Target, an exopolysaccharide biosynthesis protein from Senegalia massiliensis (possibly one domain of it): MERIVSSLSKGNIWREHLLILVLCGTQKQQFSRIIEMAELLYKFDNEIIVQNGHTKYESNKVRLLDFISSEKLENYYEKADIILTHGGTGSIMTGIRNRKPVIAVPRLEKFHEHVDDHQTEIVHKLSELGYIISCNSLIKSDIVNCYNKAMSFQPNNDPIYSKIHEMISTILNKDN

Starting design, a 68-residue helical minibinder: SDFENTIILFNAFDAVMANPGGVTLAALEELLRLLRSWLRSLSDPDMADSIREQIARVEAKIRERRAQ

Backbone model:
């Protein structure tokens, strides 16, 4: 009885309780934009946990973490269903290593989130190679589309270094 | 670690691809230096063979560019 009611009230039994881990990065610039994106995915039964760094934010839809150890953060990576992260390579690679769907939102200079747009190139390449999902819009339908891609994403089981051959080939062919 | 070296290589790739002047000889030489540095610390034999292959490919391209 409780299982049937739970399934009906929460939609699909397979995806009823999701944990979204949000990583703003350690840069001093504010990055509230990524938390706003996460809030658009809020559902009653979902949990949104934010490692906000220097970003100040108030919400009853997300739980902001105090500074936590790398070990505690690794535990959240292991438990998360989706990683929503800035374009820092450390955060992205940790998500990939934990075999999680990663949605990357690069910090942009035009929003005063970073001194330059360096993260954009990293996010683009990893998305092109099929390791992550790039998302850079506050339009709800776009964010829902990125979420749907993440929910159907097949984590790449191959080590990311297996792409080195393709990467070198791209450089050498461009020189032609 | 091999994970850190993979990240370093991706960063180098991005820098090469972002150069509006294309792929320079200096960029190829830097790529070669990074691959050789990684090979010295790499413990996985299958990965070592893969890195040696990429080194040979980059070396061949550098030789081609220097002969022009």
């Amino acid at each position: 009885m409780e299982r049937i009611v739970s399934s009906l009230s929460k939609g699909n039994i397979w995806r009823e309780h999701l944990l979204i881990l949000v990583l703003c990065g350690t840069q001093k610039q504010q990055f509230s934009r990524i938390i706003e994106m996460a809030e658009l995915l809020y559902k009653f039964d979902n949990e949104i946990i934010v490692q906000n760094g220097h970003t100040k934010y108030e919400s009853n839809k997300v739980r902001l973490l105090d500074f936590i150890s790398s070990e505690k953060l690794e535990n959240y990576y292991e438990k998360a269903d989706i990683i929503l992260t800035h374009g820092g390579t450390g955060s992205i690679m940790t998500g990939i290593r934990n075999r999680k769907p990663v949605i990357a939102v690069p910090r942009l200079e035009k929003f005063h989130e970073h001194v330059d747009d360096h993260q954009t190139e990293i996010v683009h390449k990893l998305s092109e190679l099929g390791y992550i999902i790039s998302c850079n819009s506050l339009i709800k339908s776009d964010i829902v589309n990125c979420y749907n891609k993440a929910m159907s994403f097949q984590p790449n089981n191959d080590p990311i270094y297996s792409k080195i051959h393709e990467m070198i080939s791209t450089i050498l062919n461009k020189d032609n | 670690s091999d994970f850190e070296n993979t990240i370093i290589l991706f960063n180098a790739f991005d820098a090469v691809m972002a150069n509006p002047g294309g792929v320079t000889l200096a960029a190829l030489e830097e790529l070669l230096r990074l691959l050789r540095s990684w090979l010295r610390s790499l413990s996985d034999p299958d990965m070592a063979d893969s890195i040696r292959e990429q080194i040979a490919r980059v070396e061949a391209k550098i030789r081609e560019r220097r002969a022009q």

The site is largely helical. It includes target residues T89, I92, M93 and R97, a stretch from I122 to Y131, and the region from D158 to N176, where a helix runs into the tail of the chain. All structures and binding effects here are computed estimates that only experiments could confirm. Each variant is compared with the reference, the best design so far, beginning with the starting design, which the model cannot place reliably on the target.

What does V16A, in the binder's first helix, do?

Prediction: The swap is predicted to be neutral, and the reference stays. Alanine trims a small hydrophobic side chain, but neither version has a dependable binding position, so there are no contacts to compare.

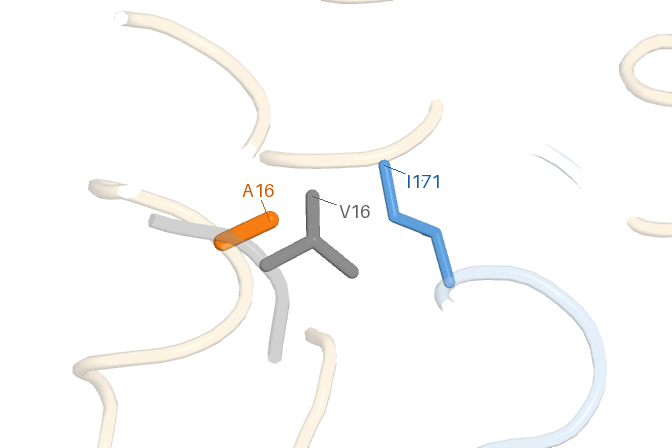
V16A beside target I171, with the old side chain gray, the new one orange and target residues blue. Dashes in these pictures mark polar contacts in a single prediction; only those that persist from model to model count as bonds in the text.

How does F13R+M17R+I51M, spanning the first and third helices, fare?

Prediction: Predicted binding is about the same, and the swaps are not kept. This variant does have identifiable contacts: R13 lies against target M167, T170 and I171, R17 meets T170 and makes a backbone hydrogen bond with K174, and M51 grazes I164. Arginine's long carbon stem can rest on nonpolar surfaces, but these contacts bring no clear advantage.

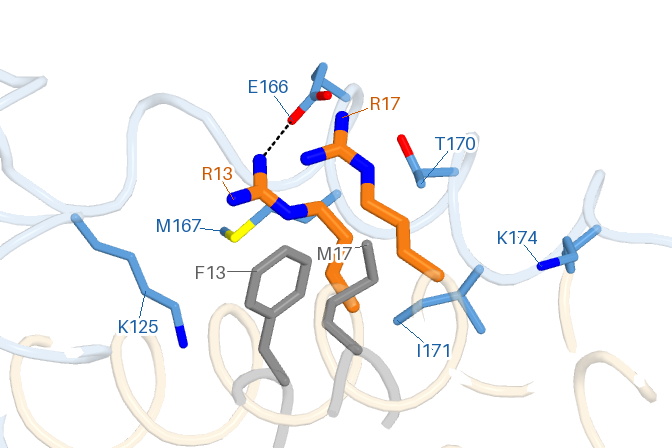
F13R and M17R with target K125, E166, M167, T170, I171 and K174.

What about V16D, in the first helix?

Prediction: It is predicted to be deleterious and is dropped. The binding position remains uncertain, so contacts cannot explain the loss. Since alanine is tolerated here, aspartate's charge or weak helix-forming tendency is a likelier cause than the removal of valine.

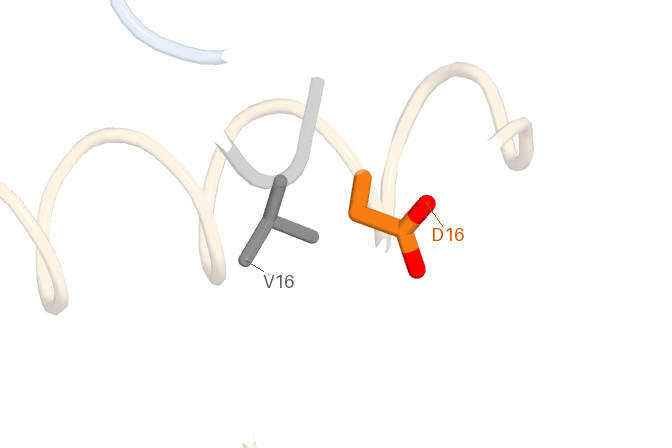
V16D, with the old binder laid onto the new pose and no target residue near enough to draw.

How does N11F, also in the first helix, compare?

Prediction: This variant is a poorer predicted binder and is set aside. A small polar amide becomes a large aromatic ring, yet no reliable interface appears to show why that hurts.

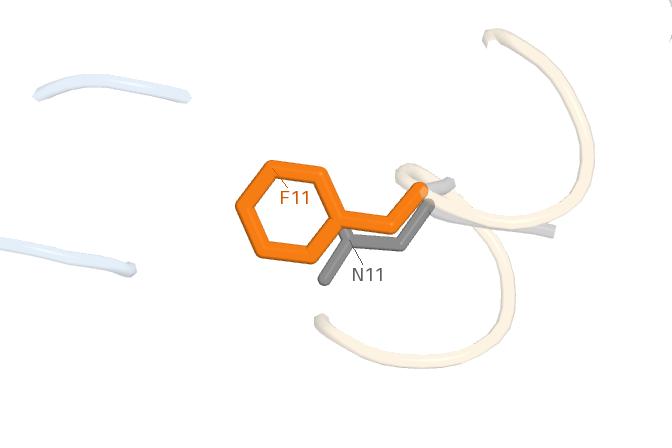
N11F, with the old binder superimposed on the new pose and no target residue within drawing range.

What follows from R57Y, in the third helix?

Prediction: Predicted binding is weaker, so R57 stays. Tyrosine gives up arginine's positive charge and flexible reach, though with neither design convincingly placed, the cause is unresolved.

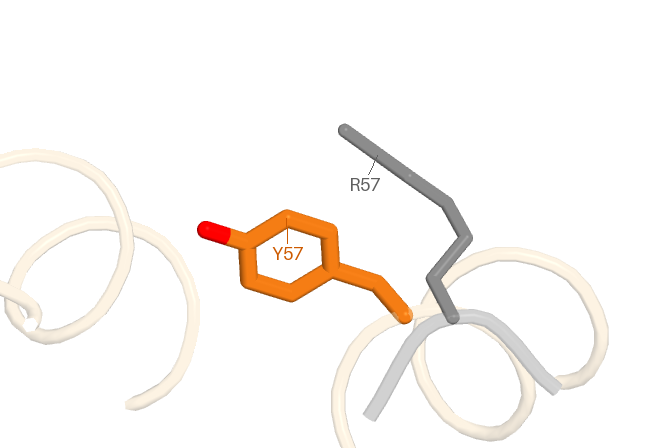
R57Y, with the old binder laid onto the new pose and no target residue close enough to show.

What is the effect of N11P+F13V, both in the first helix?

Prediction: The pair underperforms in silico and is discarded. There are again no trustworthy contacts. Proline may disrupt the helix, and valine removes most of a large hydrophobic side chain, but their effects cannot be separated.

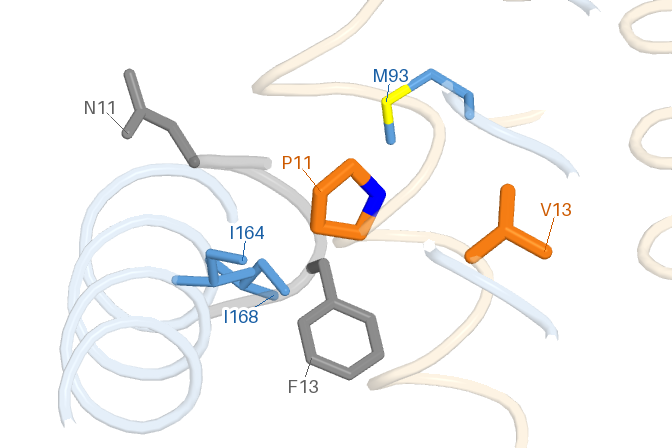
N11P and F13V, with the old binder laid onto the new pose, near target M93, I164 and I168.

How does Q54E, in the third helix, fare?

Prediction: It is predicted to be beneficial and becomes the reference. The binder now takes a defined position, with E54 hydrogen bonding to target H165 and resting against H165 and I168. Glutamate is about the size of glutamine, but its charged end is a stronger hydrogen-bond acceptor, which may help anchor this helix at the histidine.

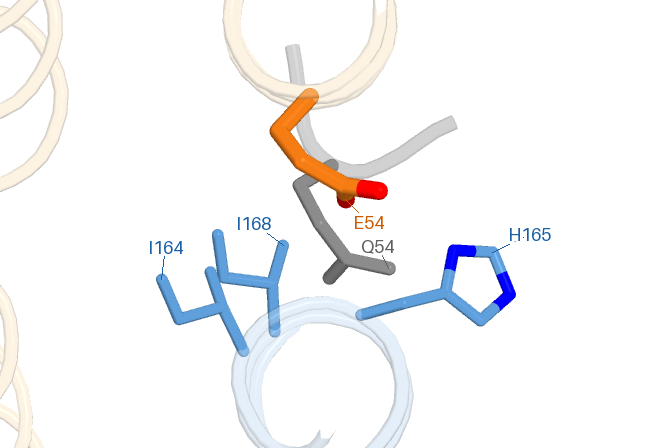
Q54E with target I164, H165 and I168.

What does T6I+F10K+F13Y do to the first helix?

Prediction: This variant outperforms the reference in silico, and all three swaps carry forward. Binder position 6 moves from target I160 and I164 to Y131. K10 keeps phenylalanine's contacts with K125, L129 and M167, gives up I160 and K163, and adds a salt bridge to E128. Lysine plausibly suits this spot by offering both a nonpolar stem and a charged tip. Y13 covers M167, T170 and I171, as F13 did.

Elsewhere, binder L9 gains target M167 and I168, and binder N11 hydrogen bonds to K125. Binder F3 loses I160, and binder V23 loses I171 and K174. With so much rearranged, no single swap can take the credit.

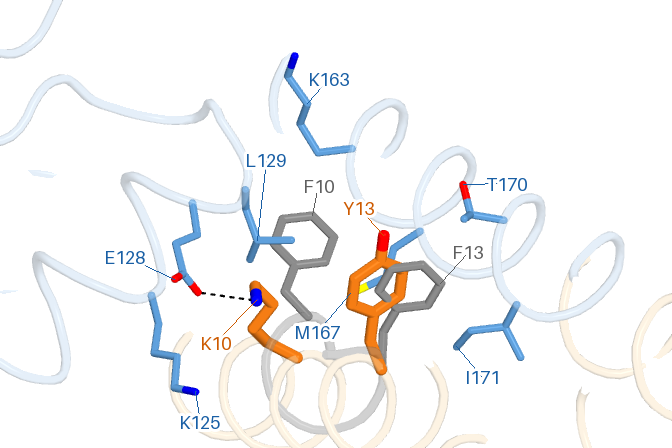
F10K and F13Y with target K125, E128, L129, K163, M167, T170 and I171.

What about F3M, near the start of the first helix?

Prediction: Predicted binding is much stronger, making this the new reference. M3 touches the same target residues as F3: T89, I92, M93 and L126. The partners alone therefore do not explain the gain, but a flexible methionine may fit this mostly hydrophobic patch better than a rigid ring. Farther away, binder K61 gains a salt bridge to target D175.

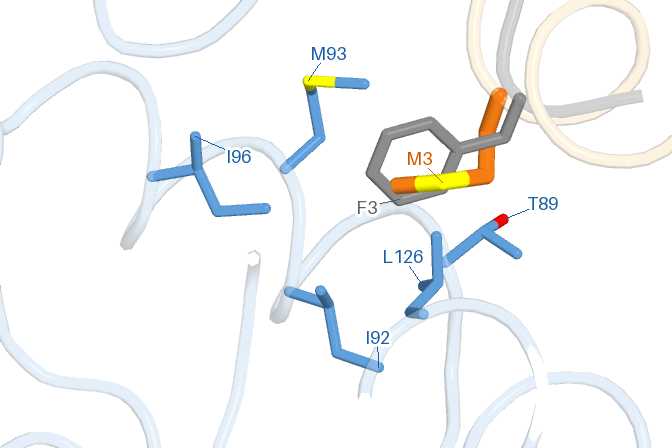
F3M with target T89, I92, M93, I96 and L126.

How does Y13M+K61Q, in the first and third helices, compare?

Prediction: The pair is predicted to be severely damaging and is rejected. The model can no longer place the binder reliably. In the reference, Y13 covers target M167, T170 and I171, while K61 rests on L172, hydrogen bonds to its backbone and pairs with D175. Losing the broad ring, the positive charge or both could be responsible.

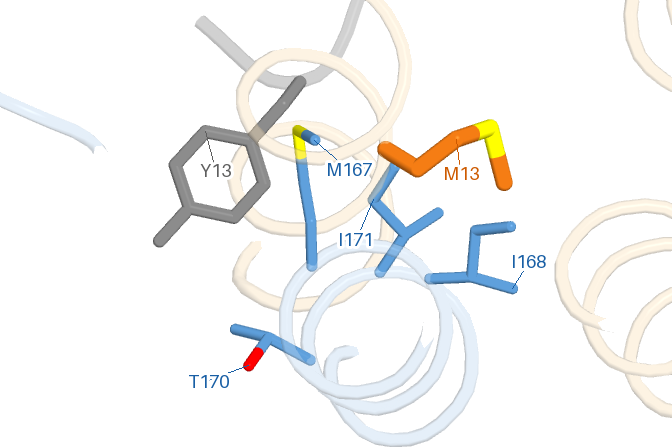
Y13M, with the variant laid onto the earlier design's pose, near target M167, I168, T170 and I171.

What follows from I7L+R65M, near opposite ends of the binder?

Prediction: The combination is predicted to be advantageous, and both swaps are kept. L7 retains isoleucine's contacts with target K125 and L126. R65 only brushed D175, and M65 has no consistent partner. Binder L9 trades I168 for I164, binder K10 loses M167, and binder D14 loses a salt bridge to K125. These changes do not obviously explain the gain, although leucine's greater preference for helices might contribute.

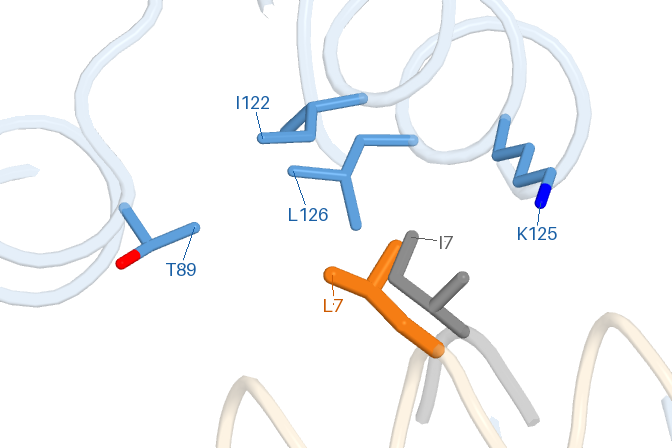
I7L with target T89, I122, K125 and L126.

What does S50V, in the third helix, do?

Prediction: Predicted binding is much weaker, so serine stays. Both side chains touch target Y161, but with valine, binder E54 loses its hydrogen bond and packing with that tyrosine. Binder L9 also loses I164, which binder M47 picks up. The branched valine may crowd Y161 and disturb the neighboring contacts.

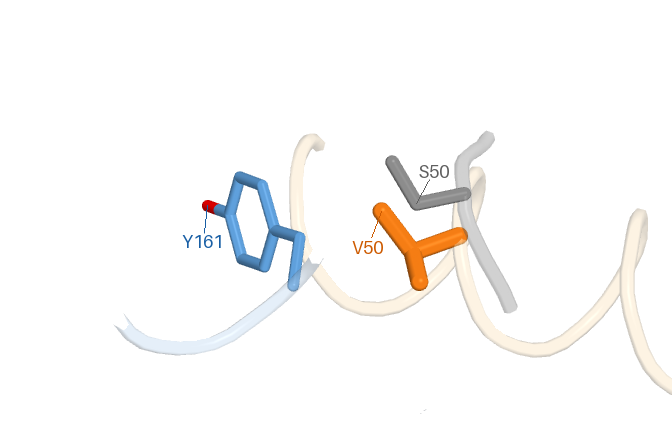
S50V beside target Y161.

How does N11D+E53R, in the first and third helices, fare?

Prediction: This variant is a better predicted binder and takes over as the reference. N11's hydrogen bond to target K125 becomes a salt bridge from D11, while position 53 only skims Y161 before and after. The new charge pair is a plausible explanation, but neither swap is tested alone.

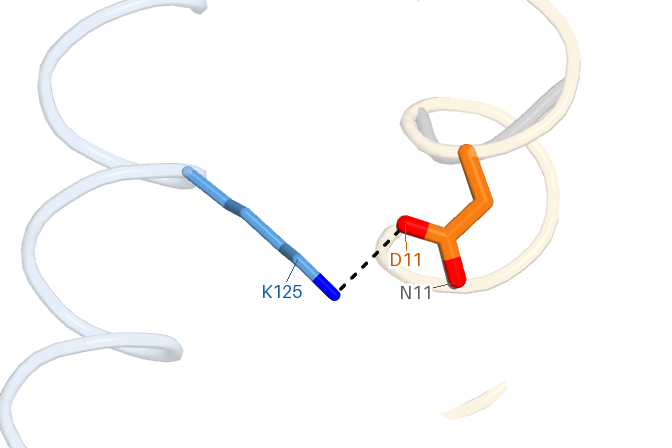
N11D beside target K125.

What is the effect of K10I+G21N, in the first helix and the loop after it?

Prediction: The pair is predicted to be strongly deleterious and is not kept. I10 touches target L129 and M167 but loses K125 and the salt bridge to E128. N21 lacks glycine's backbone hydrogen bond with K174, perhaps because the loop needs glycine's flexibility. Binder D2 also loses its salt bridge to R97, and binder M3 and L9 lose I92 and M167, respectively. New contacts from binder I6 to I160 and from binder V23 to I171 and K174 apparently do not compensate.

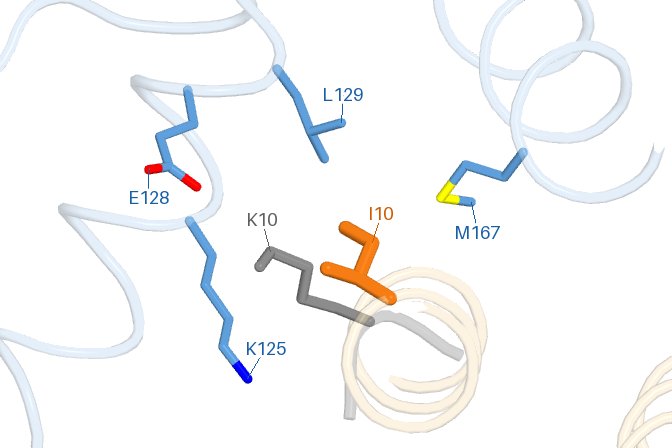
K10I with target K125, E128, L129 and M167.

What about D2L+M3W+R57F, in the first and third helices?

Prediction: It underperforms badly in silico, and the reference stands. L2 meets target M93 and I160 but cannot pair with R97 as aspartate did. W3 keeps T89, M93 and L126 but loses I92, consistent with a ring fitting less well than methionine. R57 hydrogen bonded to H165 and S169 and lay against L172, whereas F57 only grazes H165 and L172. Any of these losses could matter.

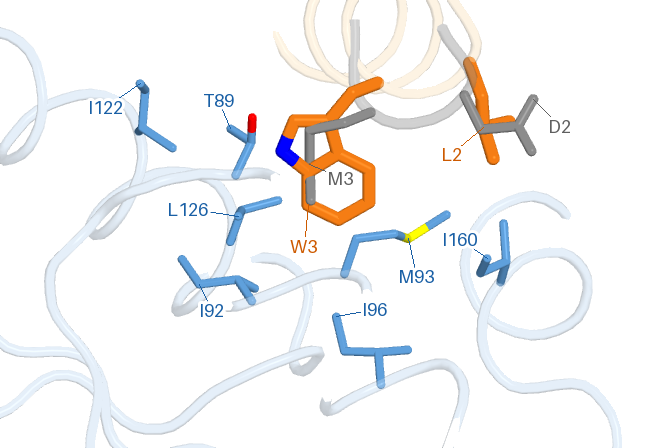
M3W and D2L with target T89, I92, M93, I96, I122, L126 and I160.

How does S50V fare in the reference that now carries D11 and R53?

Prediction: It is again a far poorer predicted binder and is dropped. V50 still touches target Y161, and once more binder E54 loses its hydrogen bond to Y161 and binder L9 loses I164. Binder M3 also loses I92, while binder L7 gains I122. The repeated pattern supports the inference that this position has little room for a branched side chain.

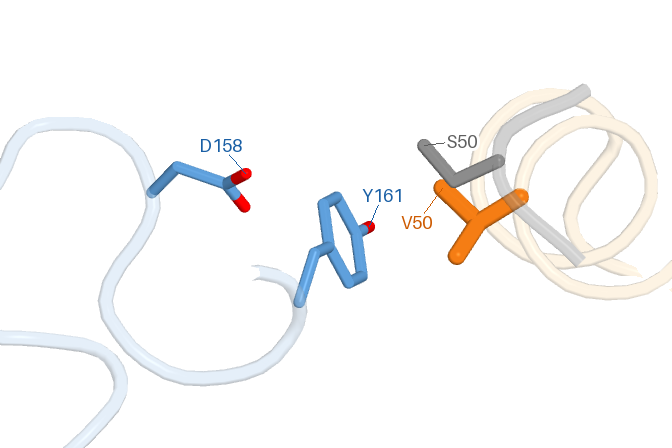
S50V with target D158 and Y161.

The best design overall is the N11D+E53R variant, which carries F3M+T6I+I7L+F10K+N11D+F13Y+E53R+Q54E+R65M relative to the start. Its predicted binding is far stronger than the starting design's, and its interface is modelled with confidence.

Final sequence: SDMENILILKDAYDAVMANPGGVTLAALEELLRLLRSWLRSLSDPDMADSIRREIARVEAKIREMRAQ

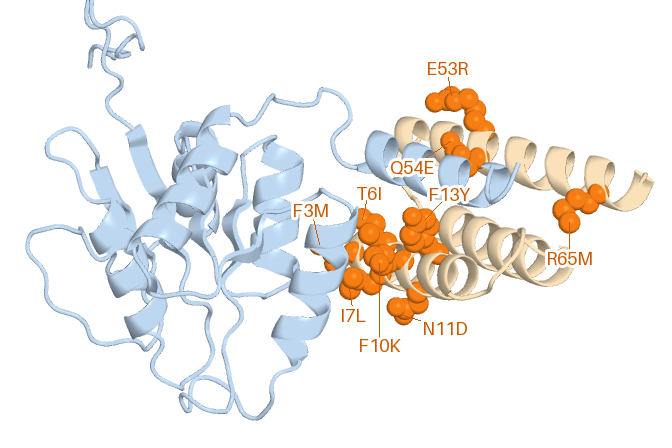
The final complex, with the target pale blue, the binder pale orange and side chains that differ from the start as orange spheres.

For this target, the predictions favor a hydrophobic center bordered by matched polar groups. In the binder's first helix, that means flexible M3 against target T89, I92, M93 and L126, aliphatic I6, L7 and L9 against Y131, L126 and I164, and aromatic Y13 over M167, T170 and I171. Binder V16, M17, L31, L35, W38 and M47 extend the nonpolar cover along the target helix from I160 to I171.

Around that center, the favored design pairs binder D2 with target R97, K10 with E128, and D11 with K125, while the loop at binder N19 and G21 makes backbone hydrogen bonds with K174. In the third helix, it places small S50 beside target Y161, with hydrogen bonds from E54 to Y161 and H165, from R57 to H165 and S169, and from K61 to the L172 backbone. The single swaps at binder positions 3, 50 and 54 give the clearest evidence.

The predictions argue against valine at binder position 50 and aromatic rings at 3 or 57, and, in the unsettled starting design, against aspartate at 16 or phenylalanine at 11. Combined swaps also suggest caution about replacing D2, K10, Y13, G21 or K61.